The binder covers a largely hydrophobic surface on a helix-turn-helix transcriptional regulator from Burkholderiaceae, formed by helices near the start of the target chain and a helix much further along.

Target sequence: MDSNLVVRALGALAHEARLAIFRALVVAGPEGLPAGAIAQQIGLSPSSLSFHLKDLAHADLVTARQDGRFIYYAANFESMSGLIRFLTENCCAGAACGVPAAPDCCGGGA

Starting binder: SELEELIEEMKEIAKEMPPNARRVAIRFIREGAEEAEEAHDEEAKEEMKERLKSMKDVLEFLRDLLKRYQ

Co-folded model of the target and the binder:
């Protein structure tokens, strides 16, 4: 169901700089960080950072908001929550075991 | 080879994941393995090596993240 989206998200993270940026934003929490703080923390030029942030946003992994003069970037926690829930389920997508789900989730459900 | 070794290491990481995550990780690894088979000269092999290392880092991150939510 969302497996294709998850594989694309993993592909977007398969770059040293992008993974480092994403980790920093996850640690920063919902408030995120302004671009300058990210650049300093990761050690990237502003243009390199902008390029990577666009790739991450295209994969729906980060969001941007304007707060006064600054643009803040944050990990997309709604996307992450759905991703983690899908990935940590033992058998049934979006439900506890014992509720019918997609047939390919629980094997025995045919 | 070093590329094959990286692919096998990624498969071992995937075995530590829950069923849905393992299925996705295996697809991710398969795509990387297919790209690695297309690397024919030393420059392409070096680029693929760096890419596979990045993919392995992502899988390790994902495995560790998922353990916090189990």
């Amino acid at each position: 169901m969302d497996s294709n989206l998850v594989v694309r998200a993993l592909g977007a993270l398969a770059h040293e700089a992008r993974l480092a940026i994403f980790r920093a934003l996850v640690v920063a929490g919902p408030e995120g960080l302004p671009a300058g703080a990210i650049a300093q923390q990761i050690g990237l030029s502003p243009s390199s950072l902008s390029f990577h942030l666009k790739d991450l946003a295209h994969a729906d992994l980060v969001t941007a908001r304007q707060d006064g003069r600054f643009i803040y970037y944050a990990a997309n926690f709604e996307s992450m929550s759905g991703l983690i829930r899908f990935l940590t389920e033992n058998c049934c997508a979006g439900a506890a075991c014992g509720v019918p789900a997609a047939p390919d989730c629980c094997g025995g459900g045919a | 080879s070093e590329l094959e070794e990286l692919i096998e290491e990624m498969k071992e990481i995937a075995k530590e994941m829950p069923p849905n995550a393992r299925r996705v990780a295996i697809r991710f690894i398969r795509e990387g393995a297919e790209e690695a088979e297309e690397a024919h000269d030393e420059e392409a092999k070096e680029e693929m090596k760096e890419r596979l290392k990045s993919m392995k880092d992502v899988l390790e991150f994902l495995r560790d993240l998922l353990k916090r939510y189990q």

The binder meets this surface mainly with its second and third helices. All structures and outcomes here are computed predictions, not measurements. Each mutant is made from, and compared with, the best design so far, which I call the template.

## Mutant 1: positions 61 and 66

Binder Phe61 goes to Asp and Leu66 to Lys. Both sit in helix 3, the first against the target's Leu19, Phe22 and Arg23, the second against its Ile84 and Leu87. Here the changes sharply lower predicted binding. No reliable bound arrangement emerges. Burying charges against greasy side chains is probably costly, though either change could be responsible.

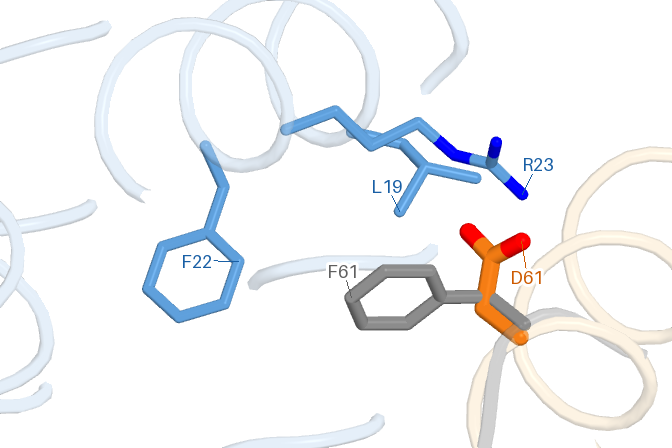
Phe61 to Asp, laid onto the earlier design's pose near target Leu19, Phe22 and Arg23, with the old side chain gray, the new one orange and target residues blue. Here and below, any dashes link polar atoms that lie close in one sampled model; the description keeps to bonds found in a majority of the models.

## Mutant 2: positions 24 and 54

Val24 to Ala trims a helix 2 residue touching the target's Val6 and Leu87, while Ser54 to Asp alters a helix 3 residue touching its Ala14. With these changes, modelled binding appears enhanced, and this becomes the template. Ala24 keeps only Val6, and Asp54 adds the target's His15. A closer fit at 24 or a polar partner for the histidine could each explain the gain.

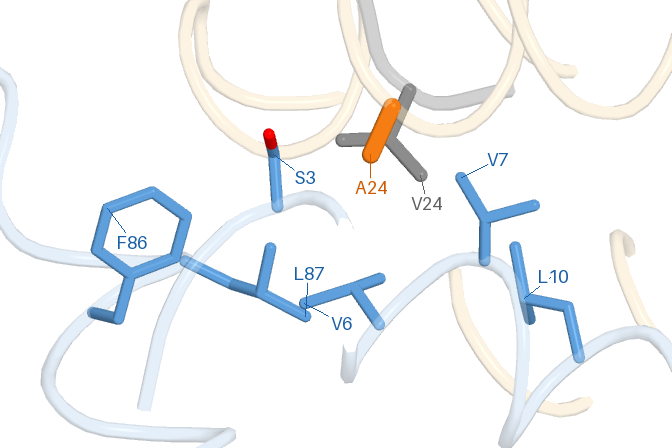
Val24 to Ala, with target residues including Val6 and Leu87.

## Mutant 3: positions 27 and 55

Arg27 to Phe replaces a helix 2 residue that hydrogen-bonds to the target's Ser3 and Asn4 and touches its Val7. Met55 to Ser shortens a helix 3 residue that only grazes target Ala14. Carrying both, the binder is predicted to interact more weakly than the template. Phe27 just brushes Val7, and Ser55 still grazes Ala14. The ring may fit poorly, but its effect is mixed with the serine's.

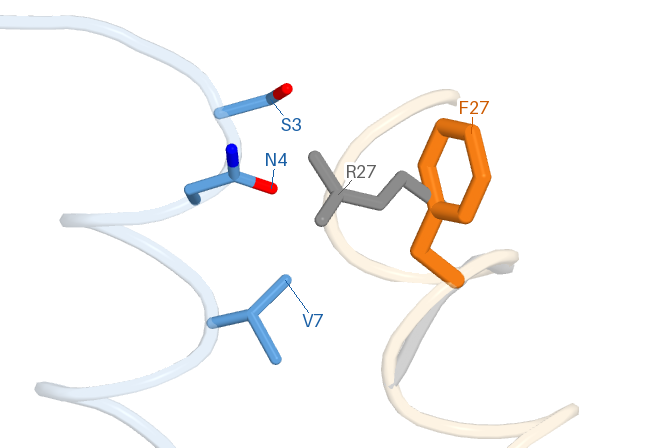
Arg27 to Phe, with target Ser3, Asn4 and Val7.

## Mutant 4: position 27

Arg27 to Glu reverses the charge of the side chain that reaches the target's Ser3, Asn4 and Val7. This mutant is expected to keep roughly the template's affinity, and is not carried forward. Glu27 retains Val7 without the hydrogen bonds, suggesting that those bonds add little, as is common where water competes for them.

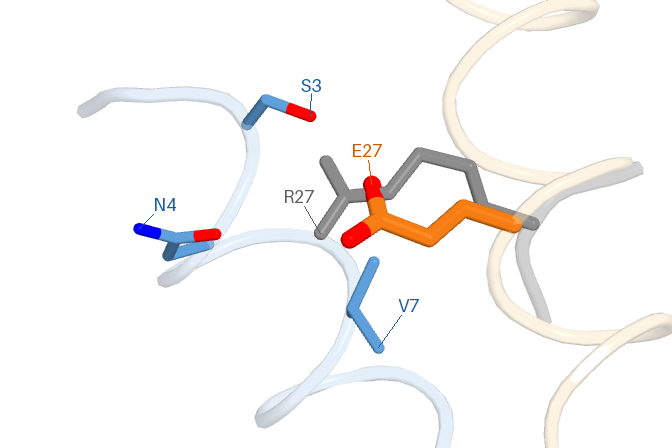
Arg27 to Glu, with target Ser3, Asn4 and Val7.

## Mutant 5: positions 22 and 54

Binder Arg22 goes to Gly and Asp54 to Leu. The arginine, in helix 2, hydrogen-bonds to the backbone of the target's last residue, Ala110, and the aspartate touches its Ala14 and His15. According to the prediction, this mutant binds far worse than the template. It has no dependable placement on the target. Glycine may loosen the helix, or leucine may suit the polar neighborhood badly.

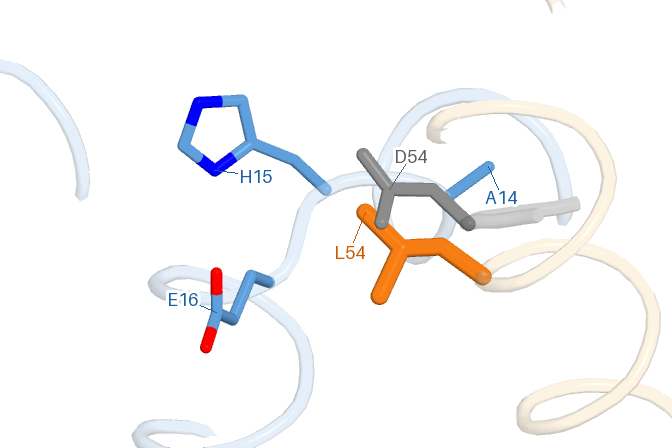
Asp54 to Leu, with target Ala14, His15 and Glu16.

## Mutant 6: position 50

Glu50 to Lys changes a helix 3 residue with no lasting target contact. Here the change raises predicted binding, giving a new template. Lys50 forms a salt bridge with the target's Glu16. Replacing a like charge with an opposite one probably turns an idle position into a useful one.

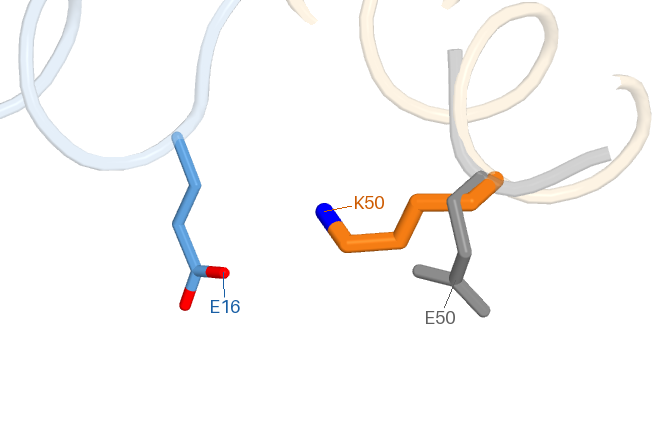
Glu50 to Lys, with target Glu16.

## Mutant 7: positions 28 and 58

Phe28 to Val shrinks a helix 2 residue touching the target's Leu10. Val58 to Leu enlarges a helix 3 residue touching its Leu10, Leu13 and Ala14. In their presence, computed binding appears greatly diminished.

Both keep their partners, Leu58 adds target Leu19, and binder Ala21 gains a backbone hydrogen bond to target Leu87. However, binder Ala24 loses Val6, the Lys50 salt bridge breaks, and Asp54 leaves Ala14 and lies near the target's like-charged Glu16. Either size change could be disturbing how the helices sit.

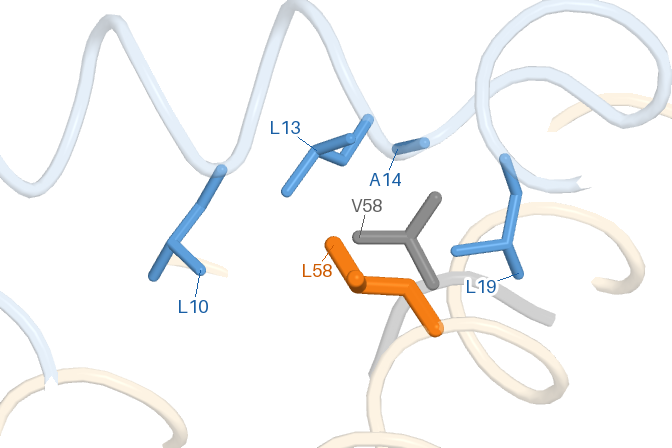
Val58 to Leu, with target Leu10, Leu13, Ala14 and Leu19.

## Mutant 8: positions 27 and 69

Arg27 goes to Met, and Tyr69, late in helix 3, goes to His. The arginine contacts the target's Ser3, Asn4 and Val7, and the tyrosine its Ile84. Carrying both changes, the binder forms a stronger predicted interaction and takes over as template. Met27 lies against Ser3 and Val7, His69 keeps Ile84, and binder Phe28 now reaches Val7 too. A flexible, nonpolar side chain plausibly suits that valine, though His69 may share the credit.

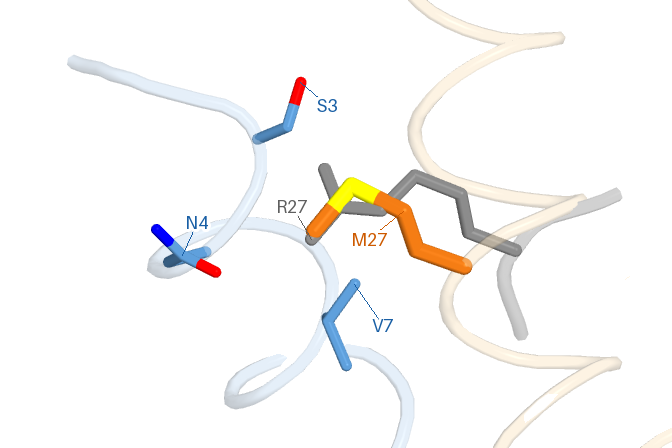
Arg27 to Met, with target Ser3, Asn4 and Val7.

## Mutant 9: position 27

Met27 to Phe puts a ring where methionine touches the target's Ser3 and Val7. This mutant is expected to lose much of its affinity. Phe27 retains only Val7. Both residues are hydrophobic, so shape is the likely issue: a rigid ring cannot bend along the surface as methionine can.

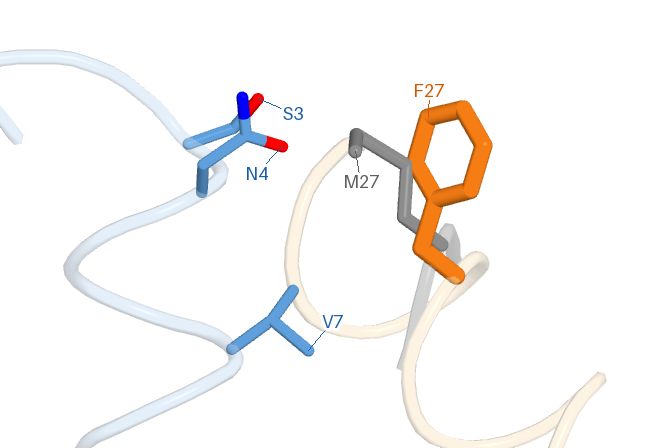
Met27 to Phe, with target Ser3, Asn4 and Val7.

## Mutant 10: position 54

Asp54 to His replaces the acid beside the target's Ala14 and His15. The prediction has this mutant binding far worse than the template. His54 keeps Ala14 but trades target His15 for Glu16. The site seems to prefer a short acidic side chain, although size and charge change together here.

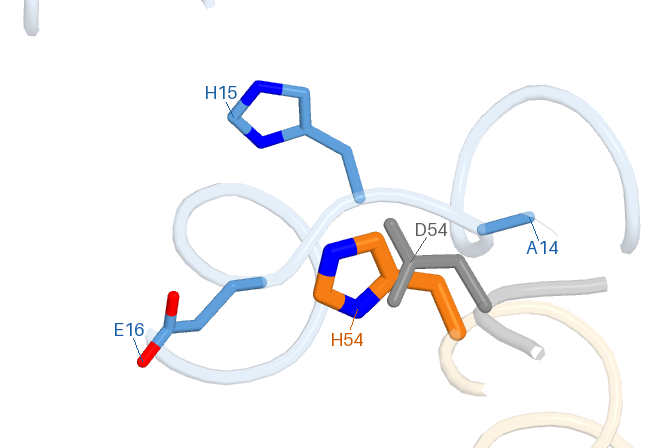
Asp54 to His, with target Ala14, His15 and Glu16.

## Mutant 11: position 61

Phe61 to Arg changes the ring resting against the target's Leu19, Phe22 and Arg23. Here the change lowers predicted binding steeply. Arg61 still touches Leu19 but brings its positive charge close to Arg23. The binder shifts, and its Ala24, Leu62 and Leu65 lose target Ser3, Leu10 and Ile84, respectively. Repulsion and lost aromatic packing probably both contribute.

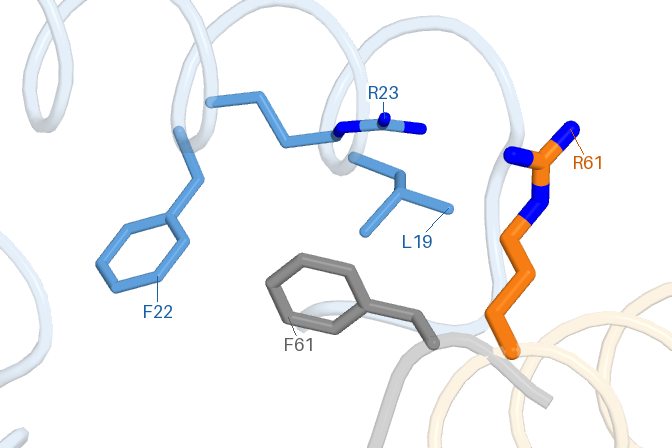
Phe61 to Arg, with target Leu19, Phe22 and Arg23.

## Mutant 12: position 24

Ala24 to Leu enlarges a residue now touching the target's Ser3 and Val6. With leucine present, modelled binding appears much diminished. The binder moves, and Leu24 meets target Phe86 instead. Binder Pro18, Leu65 and Leu66 gain contacts, but Asn20, Met27 and Val58 lose target Phe86, Ser3 and Leu10, respectively. There seems to be too little room for leucine in the original arrangement.

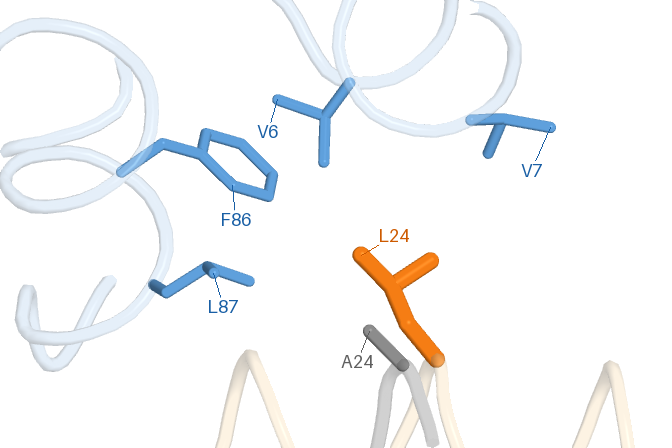
Ala24 to Leu, with the old binder laid onto the new pose beside target Val6, Val7, Phe86 and Leu87.

## Mutant 13: position 66

Leu66 to Thr alters a residue that touches the target's Leu87 in this template. Carrying threonine, the binder forms a far weaker predicted interaction. Thr66 keeps Leu87 and adds target Thr88, while binder Ala24 loses Ser3 and Phe28 trades Val7 for Ala14. Threonine is shorter, more polar and less comfortable in a helix, any of which might unsettle the fit.

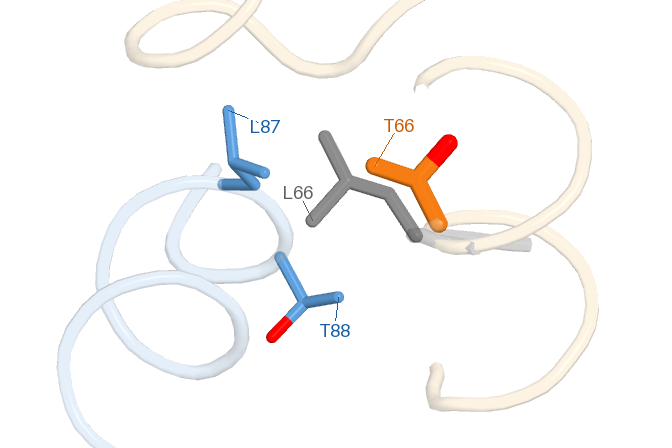
Leu66 to Thr, with target Leu87 and Thr88.

## Mutant 14: position 51

Arg51 to Ala shortens a helix 3 side chain that hydrogen-bonds to the backbone of the target's Ala14. The mutant is expected to hold about the same affinity, so the template stays. Ala51 makes no consistent target contact, which suggests that the bond is dispensable.

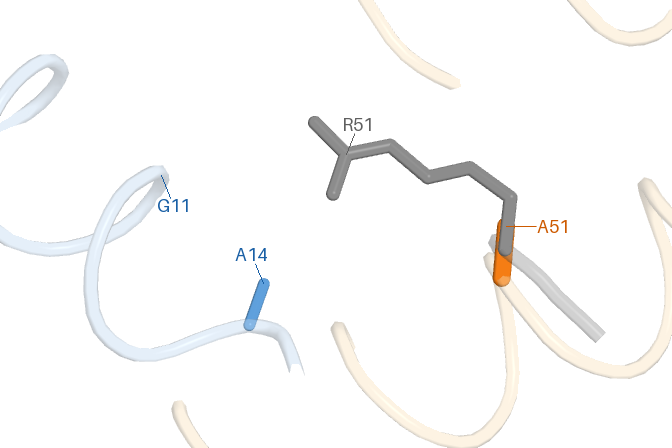
Arg51 to Ala, with target Gly11 and Ala14.

## Mutant 15: position 58

Val58 to Ala trims the residue facing the target's Leu10, Leu13 and Ala14. According to the prediction, this mutant binds better, and it becomes the template. Ala58 gives up Leu10, but binder Leu59 picks it up, Phe61 gains target Leu13, and Leu65 gains target Met80. The smaller, helix-friendly residue probably lets helix 3 settle closer, bringing its neighbors into contact.

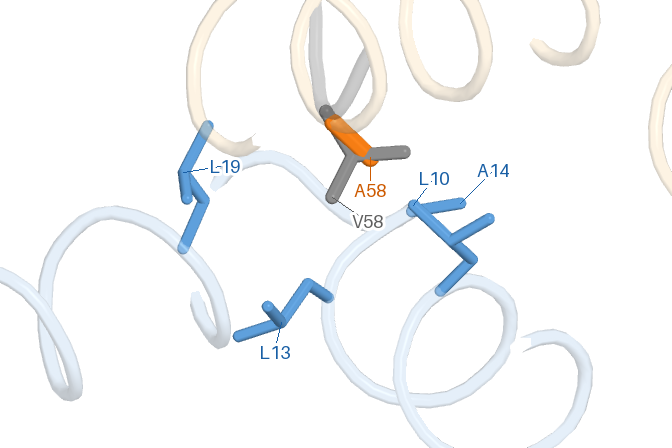
Val58 to Ala, with target Leu10, Leu13, Ala14 and Leu19.

## Mutant 16: positions 54 and 65

Asp54 goes to Lys and Leu65 to Ile. The aspartate touches the target's Ala14 and His15, and the leucine, in helix 3, its Met80 and Ile84. Here the changes greatly lower predicted binding. Lys54 loses His15, Ile65 loses Met80, and binder Leu66 loses Ile84. This fits a preference for a short acid at 54, but isoleucine's branching near the backbone could also be at fault.

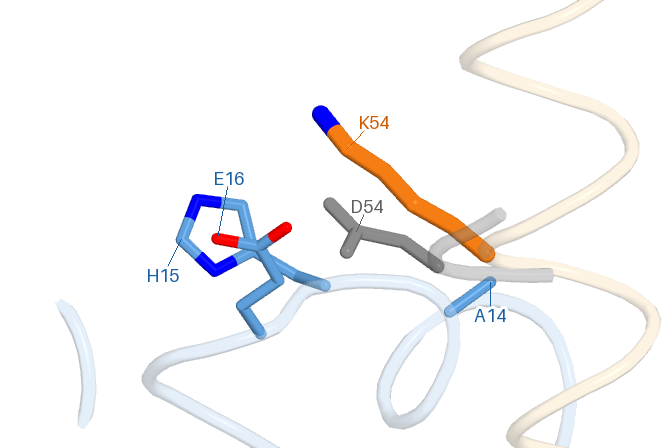
Asp54 to Lys, with target Ala14, His15 and Glu16.

## Mutant 17: position 27

Met27 to Glu places a charge beside the target's Ser3 and Val7. In its presence, computed binding appears diminished. Glu27 touches only Val7. Since glutamate roughly matches arginine in mutant 4 but trails methionine here, methionine's nonpolar contact probably has value of its own.

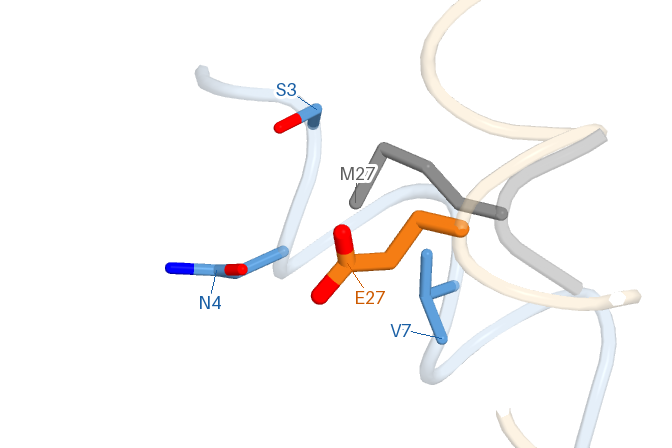
Met27 to Glu, with target Ser3, Asn4 and Val7.

## What this target wants

The best design overall is mutant 15, which has a confidently modelled interface and is predicted to bind far better than the starting binder. It carries Val24 to Ala, Arg27 to Met, Glu50 to Lys, Ser54 to Asp, Val58 to Ala and Tyr69 to His.

Final binder: SELEELIEEMKEIAKEMPPNARRAAIMFIREGAEEAEEAHDEEAKEEMKKRLKDMKDALEFLRDLLKRHQ

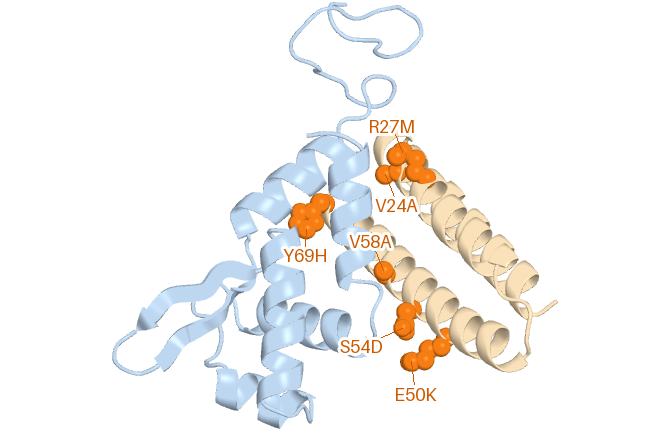
The whole final complex, with the target pale blue, the binder pale orange and side chains that differ from the start as orange spheres.

The predictions favor a hydrophobic face with large and small residues in the right places. Binder Phe61 covers the target's Leu13, Leu19, Phe22 and Arg23, and Leu66 meets its Ile84, Leu87 and Thr88. Binder Phe28, Leu59, Leu62 and Leu65 fill out the face, though none is tested alone. Alanine is favored at 24 and 58, where the helices seem to need a close approach, and flexible methionine at 27, against target Ser3 and Val7.

At the polar edge, the predictions favor lysine at 50 opposite target Glu16 and aspartate at 54 beside target His15. The hydrogen bonds from arginine at 27 or 51 appear to matter little, and the separate value of His69 is unknown.

The things to avoid, by these predictions, are charge at 61, a polar replacement at 66, a phenyl ring at 27, bulk at 24 and probably 58, and larger side chains in place of the acid at 54.